User: What is the target, and where does the binder sit?

Expert: It is a halobacterial output domain-containing protein from Halobacteria, possibly just one domain of it. The binder, a nanobody, sits on a site made mostly of beta strands. All structures and binding effects here are computed, with no experimental measurement behind them.

User: Here are the sequences, numbered sequentially rather than by an antibody scheme.

Target: MTDSGSERPTPPAGLDDDLRETLEGLSERDPETIDAVATYAAELADWVESTERDTVSPEGVPERATVSETEIAGTAYRYYQWREGDEIRSKTVELE

Starting nanobody: QVQLVESGGGLVQAGGSLRLSCAASGFTDGILNMWWYRQAPGKEREWVAAINYDNGVTWYADSVKGRFTISRDNAKNTVYLQMNSLKPEDTAVYYCNVEYLLEGGPEENYWGQGTQVTVSA

Here is the predicted structure of the unmutated complex.
């Protein structure tokens, strides 16, 4: 598929070269395949957003905190750090 | 238990450089963060720099930002403090600190013995 009688759309600015090349390659597929890809991309975007909304920072931890993880004897922990004025604050949370 | 061995202190003229080292040994999994603190005579101990052992994020006190660099060598469990453009006000005993998570919590802090840094005018 490519549009007949109109200008070919191009991928959005700001995408990396590999992704742009992949998107440009879609013009060689039939319209149903292109539509399926678009539907999947929209569903994936919704899923990513809902997953991020379900990820809640612990009480007292600002959104700007950096995050790292560690594991001790099979138990995972998440470690948050952030700057507050002249101090570095932290919080450790045991996962599951 | 974690043991901390500091080295690299000494006497240096203003504008000079020193590199401090802190080797951590005797630990199991659980190091969260490593710090450098300093304490000048008659003053409270203050943090200078920190590095997260897992993700490598660094933090610096405003008084040393741009002059000091904290780094680590994962293979040796060693953290370094490169101190450049040293000033007389940097004169202090420098302490390594390891923030360590025990199985089941709590977090603990372990301190080195300190190494003297003296910056002459």
């Amino acid at each position: 598929m490519t549009d007949s009688g109109s200008e070919r759309p191009t991928p959005p600015a700001g995408l990396d070269d590999d992704l742009r090349e992949t998107l440009e390659g879609l013009s060689e597929r039939d319209p149903e395949t292109i539509d399926a890809v678009a539907t999947y991309a929209a569903e994936l975007a919704d899923w990513v957003e809902s997953t991020e909304r379900d990820t809640v920072s612990p009480e007292g931890v600002p959104e700007r905190a950096t995050v790292s993880e560690t594991e001790i004897a099979g138990t995972a922990y998440r470690y948050y750090q952030w700057r507050e004025g002249d101090e570095i604050r932290s919080k450790t949370v045991e996962l599951e | 238990q974690v043991q901390l061995v500091e080295s690299g202190g000494g006497l240096v003229q203003a504008g000079g450089s020193l590199r401090l080292s802190c080797a951590a040994s005797g630990f199991t999994d659980g190091i969260l963060n490593m710090w450098w603190y300093r304490q000048a005579p008659g003053k409270e101990r203050e943090w200078v720099a920190a590095i997260n052992y897992d993700n490598g994020v660094t933090w610096y006190a405003d008084s040393v930002k741009g002059r000091f660099t904290i780094s680590r060598d994962n293979a040796k469990n060693t953290v370094y403090l490169q101190m450049n453009s040293l000033k007389p006000e940097d004169t202090a005993v420098y302490y390594c600190n390891v923030e360590y998570l025990l199985e089941g919590g709590p977090e603990e802090n372990y301190w080195g013995q300190g190494t003297q840094v003296t910056v002459s005018a």

Each variant changes the reference, the best nanobody so far. What happens with Asn33 to Trp and Leu102 to Gln?

Expert: The model finds this variant far less likely to bind. Asn33, in CDR1, packs against the target's Tyr79 and hydrogen-bonds to its Gln81, while Leu102, in CDR3, only grazes Ile72. No reliable pose emerges afterward. Tryptophan may be too bulky, though the two changes cannot be separated.

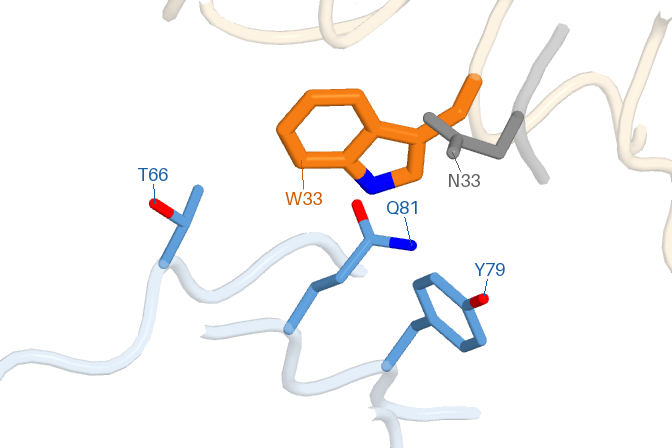
Asn33 to Trp near Thr66, Tyr79 and Gln81, with the old side chain gray, the new one orange and the target's residues blue. Here and below, any dashes link polar atoms that lie close in one sampled model; a bond that most other predictions lack is treated as absent in the text.

User: What about Asp29 to Asn with Asp54 to Leu?

Expert: Binding becomes more likely by the model, so this is the new reference. In CDR2, Asp54 packs only on the target's Ser68, whereas leucine also reaches Thr70 and Tyr79, whose methyl group and ring plausibly suit a nonpolar partner. The binder's Asn52 now packs on Tyr79 too, while Asn33 and Glu99 stop doing so, and Asn55 loses a hydrogen bond to Val67's backbone. Position 29, in CDR1, stays marginal.

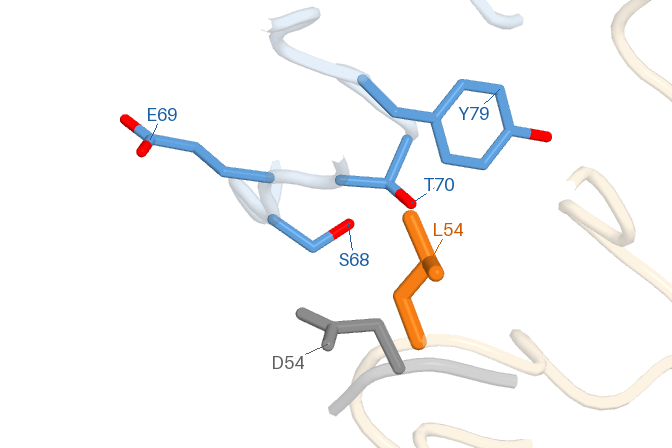
Asp54 to Leu beside the target's Ser68, Thr70 and Tyr79.

User: And Leu32 to Gly with Leu54 to Gly?

Expert: Predicted binding is far less likely. Both leucines rest on the target's Tyr79, Leu32 from CDR1, and without them the model cannot place the binder confidently. Glycine probably leaves the ring uncovered and loosens the loops.

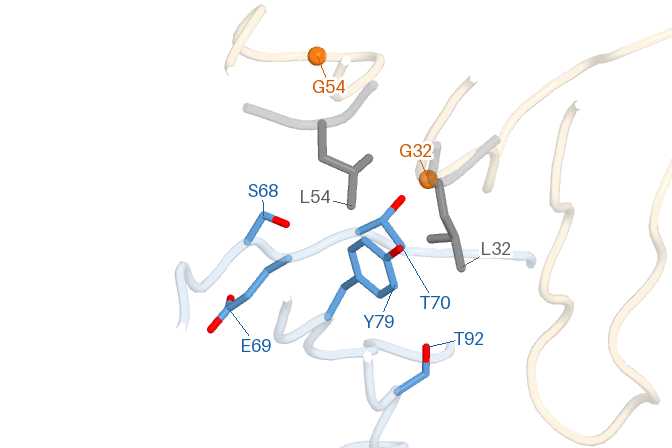
Leu32 to Gly and Leu54 to Gly, overlaid on the reference pose near the target's Ser68, Thr70 and Tyr79.

User: How about Asn29 to Asp and Tyr53 to Lys?

Expert: The modelled chance of binding is about the same, and the reference stays. Asp29 merely brushes the target's Glu71 and Ile72, and CDR2 position 53 makes no lasting contact either way. Since restoring Asp29 appears harmless, Leu54 probably explains the earlier gain.

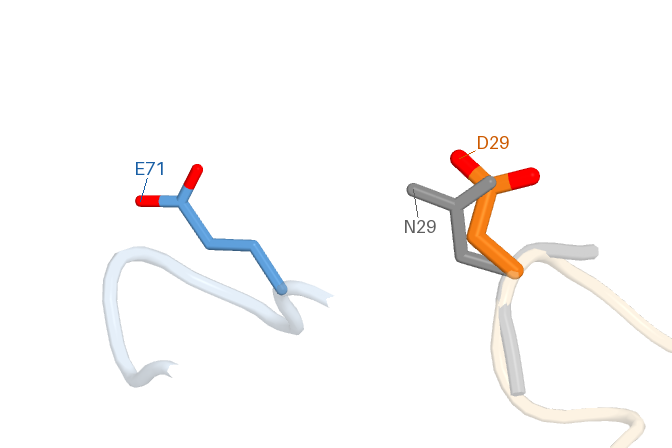
Asn29 to Asp near the target's Glu71.

User: What do Leu32 to Ser and Asn33 to Phe do?

Expert: They make binding far less likely, by the model. The reference uses these residues to pack on the target's Tyr79 and hydrogen-bond to Gln81, and the variant has no dependable pose. Serine offers little nonpolar surface and phenylalanine cannot make that bond, so either could be responsible.

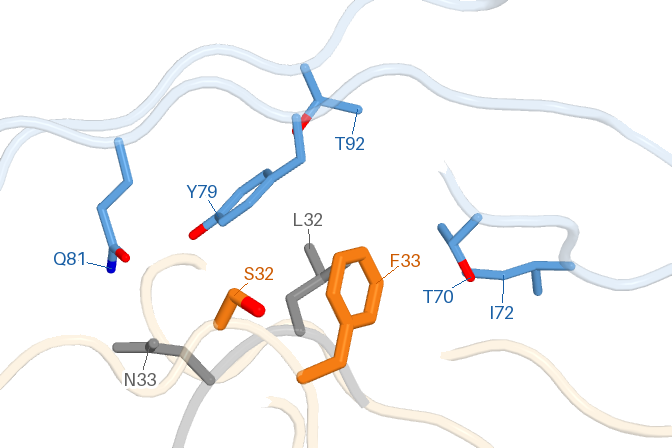
Leu32 to Ser and Asn33 to Phe around the target's Tyr79 and Gln81.

User: And Asn52 to His with Glu99 to Phe?

Expert: This pair is also far less likely to bind in the model. Asn52, in CDR2, packs on the target's Tyr79 and hydrogen-bonds to Gln81, while CDR3's Glu99 hydrogen-bonds to Tyr79. The variant's placement is uncertain, but two rings may disrupt this polar network.

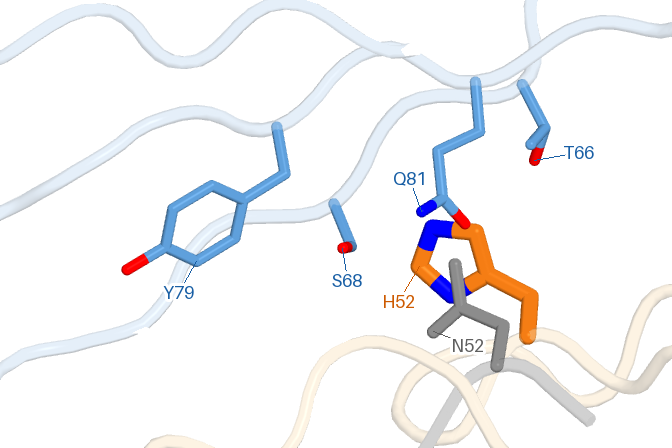
Asn52 to His near the target's Ser68, Tyr79 and Gln81.

User: What about Asn52 to Ser and Leu101 to Lys?

Expert: The predicted likelihood of binding falls sharply. Leu101, in CDR3, lies against the target's Ile72, Tyr77 and Thr92, a largely nonpolar patch that may reject a charge. Serine may also be too short to replace Asn52. With no trustworthy pose, both remain inferences.

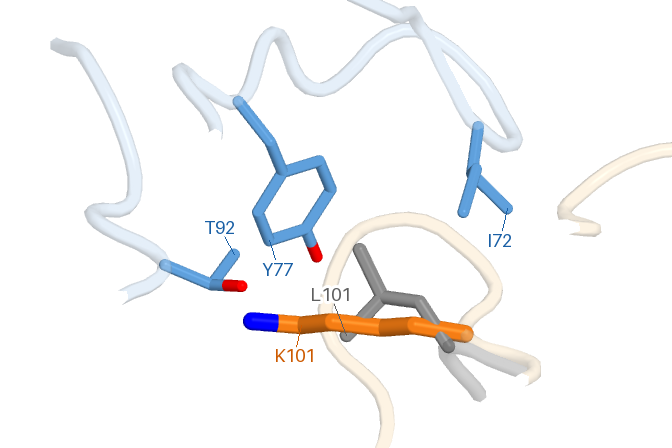
Leu101 to Lys, overlaid on the reference pose by the target's Ile72, Tyr77 and Thr92.

User: How do Trp35 to Gln and Trp59 to Gln fare?

Expert: The model rates binding about equally likely, so the reference is kept. Trp59, in CDR2, spans the target's Thr66, Gln81, Trp82, Arg83 and Ile88, but glutamine keeps only Ile88, which CDR1 position 35 now scarcely reaches. New contacts may compensate: the binder's Ala50 packs on Ile88, Asn52 packs on Gln81, and Asn55 hydrogen-bonds to Ser68.

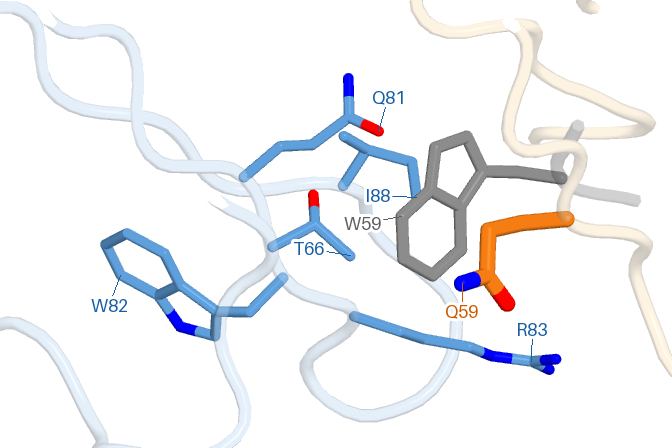
Trp59 to Gln facing the target's Thr66, Gln81, Trp82, Arg83 and Ile88.

User: And Asn52 to Ser with Gly104 to Asp?

Expert: By the model, this variant is far less likely to bind. Ser52 loses the packing on the target's Tyr79 and the hydrogen bond to Gln81. In CDR3, Asp104 loses glycine's backbone hydrogen bond to Tyr77, and the binder's Trp59 comes off Thr66. Serine's shorter reach is a plausible cause, though not an isolated one.

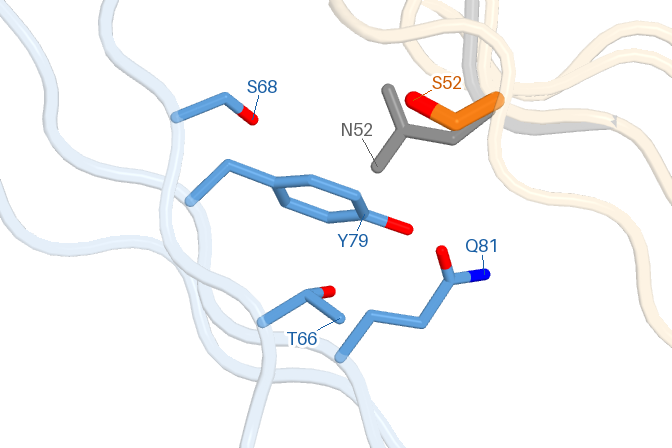
Asn52 to Ser near the target's Thr66, Tyr79 and Gln81.

User: What about Leu54 to Trp and Leu101 to Phe?

Expert: Binding is predicted to be far less likely. Each leucine fills its own patch on the target, one around Thr70 and one around Ile72, and their replacements give no settled pose. The rings are still nonpolar, which suggests that size or shape matters too.

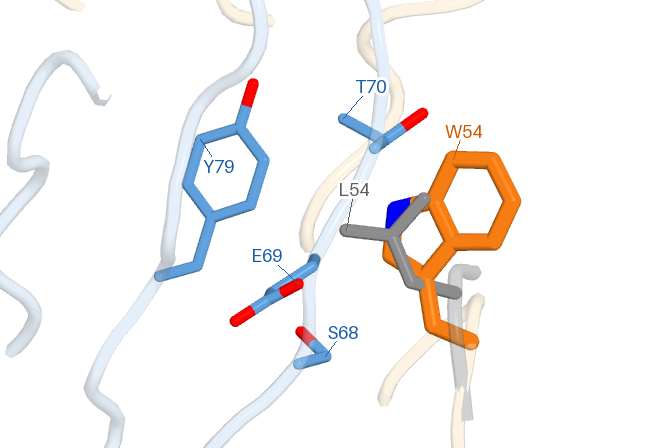
Leu54 to Trp by the target's Ser68, Thr70 and Tyr79.

User: And Asn33 to Thr with Leu102 to His?

Expert: The model judges this variant more likely to bind, and it becomes the reference. Thr33 keeps the hydrogen bond to the target's Gln81 and adds one to Tyr79, as a hydroxyl can both donate and accept. Position 102 only skims Tyr77 before and after, so threonine is the likelier contributor, though it is not tested alone.

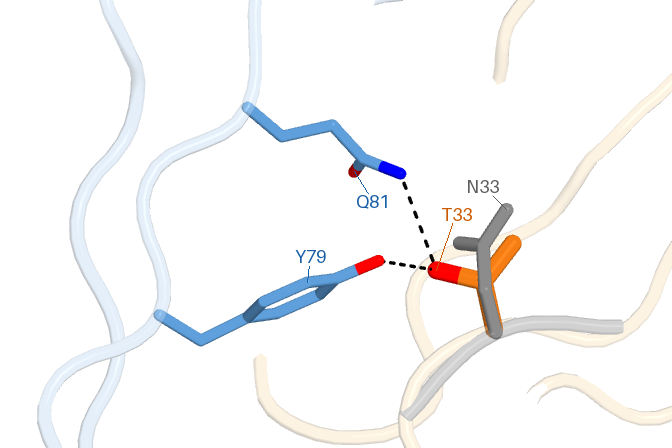
Asn33 to Thr beside the target's Tyr79 and Gln81.

User: What follows from Glu103 to Pro and Glu107 to Val?

Expert: Predicted binding is about as likely as before, and the reference holds. In CDR3, position 103 trades packing on the target's Ala73 for Ile72, and Val107 gives up the hydrogen bond to Thr92. The binder's Asn29 also packs on Ile72 now, perhaps offsetting that loss.

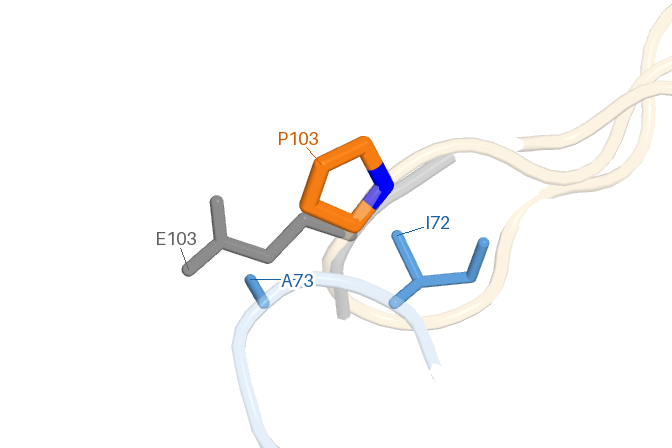
Glu103 to Pro near the target's Ile72 and Ala73.

User: How about Leu101 to Ala and Gly104 to Leu?

Expert: This variant is less likely to bind, the model says. Alanine loses the target's Tyr77 and Thr92 and hardly reaches Ile72, while position 104 loses its faint contact with Tyr77. The binder's Asn29 and Trp59 also lose hydrogen bonds, though Asn52 gains one. The vacated patch probably accounts for much of the drop.

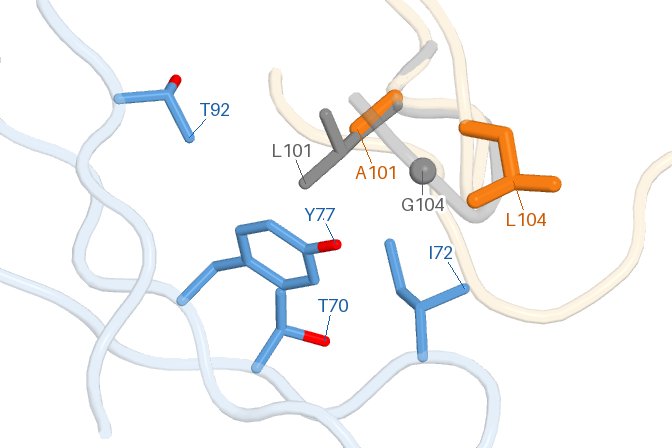
Leu101 to Ala and Gly104 to Leu near the target's Ile72, Tyr77 and Thr92.

User: And Leu32 to Asn with Gly105 to Val?

Expert: The modelled chance of binding drops steeply. Leu32 packs on the target's Tyr79, CDR3's Gly105 just brushes Tyr77, and the variant cannot be placed reliably. Asparagine is near leucine's size but polar, hinting that nonpolar character matters, although valine could also strain the loop.

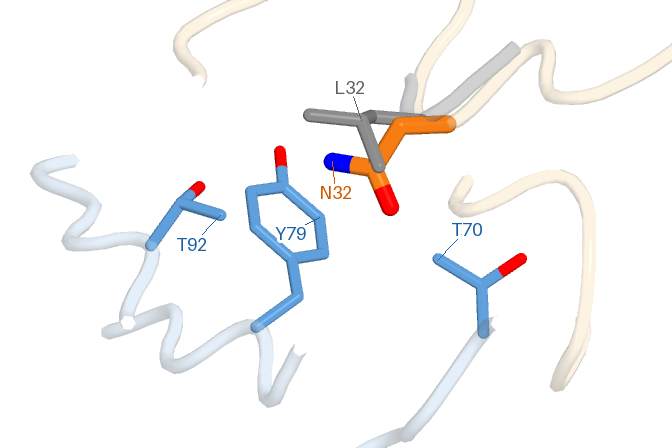
Leu32 to Asn, overlaid on the reference pose near the target's Thr70, Tyr79 and Thr92.

User: What about Asn52 to Tyr and Glu103 to Met?

Expert: They leave the nanobody far less likely to bind, by the model. Asn52 bridges the target's Tyr79 and Gln81 and Glu103 rests on Ala73, but no credible pose remains. Since position 103 tolerates proline, crowding by tyrosine is the stronger suspect.

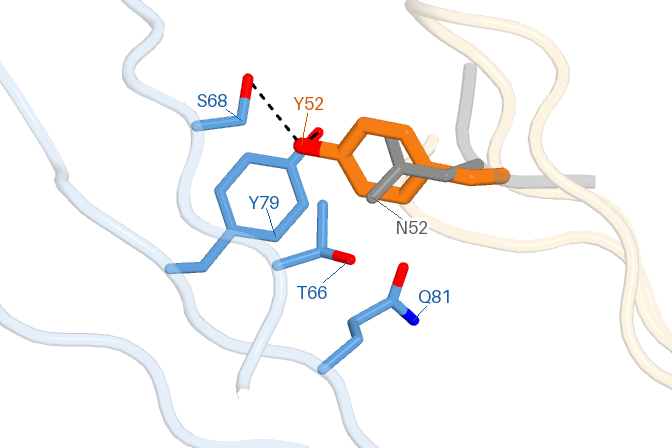
Asn52 to Tyr near the target's Ser68, Tyr79 and Gln81.

User: And Trp35 to Arg with Leu54 to Phe?

Expert: The model makes binding far less likely. Phe54 keeps leucine's target partners, while Arg35 swaps packing on Ile88 for a hydrogen bond to its backbone. The binder's Asn52 stops packing on Tyr79, amid other shifts. The contacts do not fully explain so large a drop.

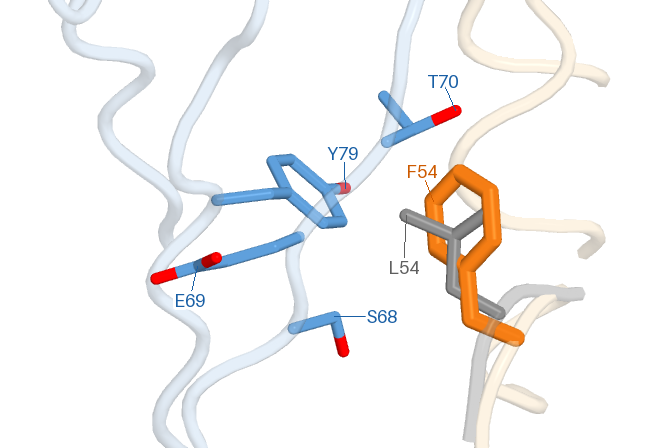
Leu54 to Phe against the target's Ser68, Thr70 and Tyr79.

User: Which design is best overall?

Expert: The one carrying Asp29 to Asn, Asn33 to Thr, Asp54 to Leu and Leu102 to His. It is predicted to be far more likely to bind than the start, with moderate confidence in its interface.

Final nanobody: QVQLVESGGGLVQAGGSLRLSCAASGFTNGILTMWWYRQAPGKEREWVAAINYLNGVTWYADSVKGRFTISRDNAKNTVYLQMNSLKPEDTAVYYCNVEYLHEGGPEENYWGQGTQVTVSA

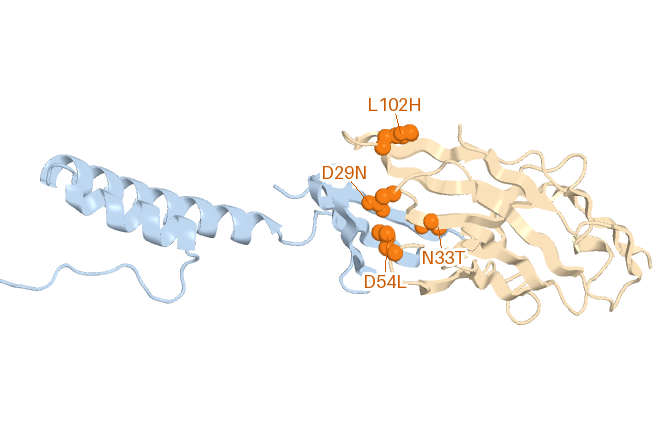
The final complex, with the target pale blue, the binder pale orange and side chains differing from the start as orange spheres.

User: What does this target want from a binder?

Expert: The predictions favor compact polar side chains, the binder's Thr33 and Asn52, hydrogen-bonding around the target's Tyr79 and Gln81, with Glu99 also bonding to Tyr79. Around them they favor leucines: at 32 against Tyr79, at 54 across Ser68, Thr70 and Tyr79, and at 101 on Ile72, Tyr77 and Thr92. The framework's Trp47 and Asp62 meet the target's Arg83 through packing and a salt bridge, but are never varied.

Positions 29, 53, 103 and 107 appear tolerant, and the tryptophans at 35 and 59 can become glutamines together. Although every change comes paired with another, the predictions argue against rings at 33, 52, 54 or 101, serine at 52, and tiny or polar replacements for the three leucines.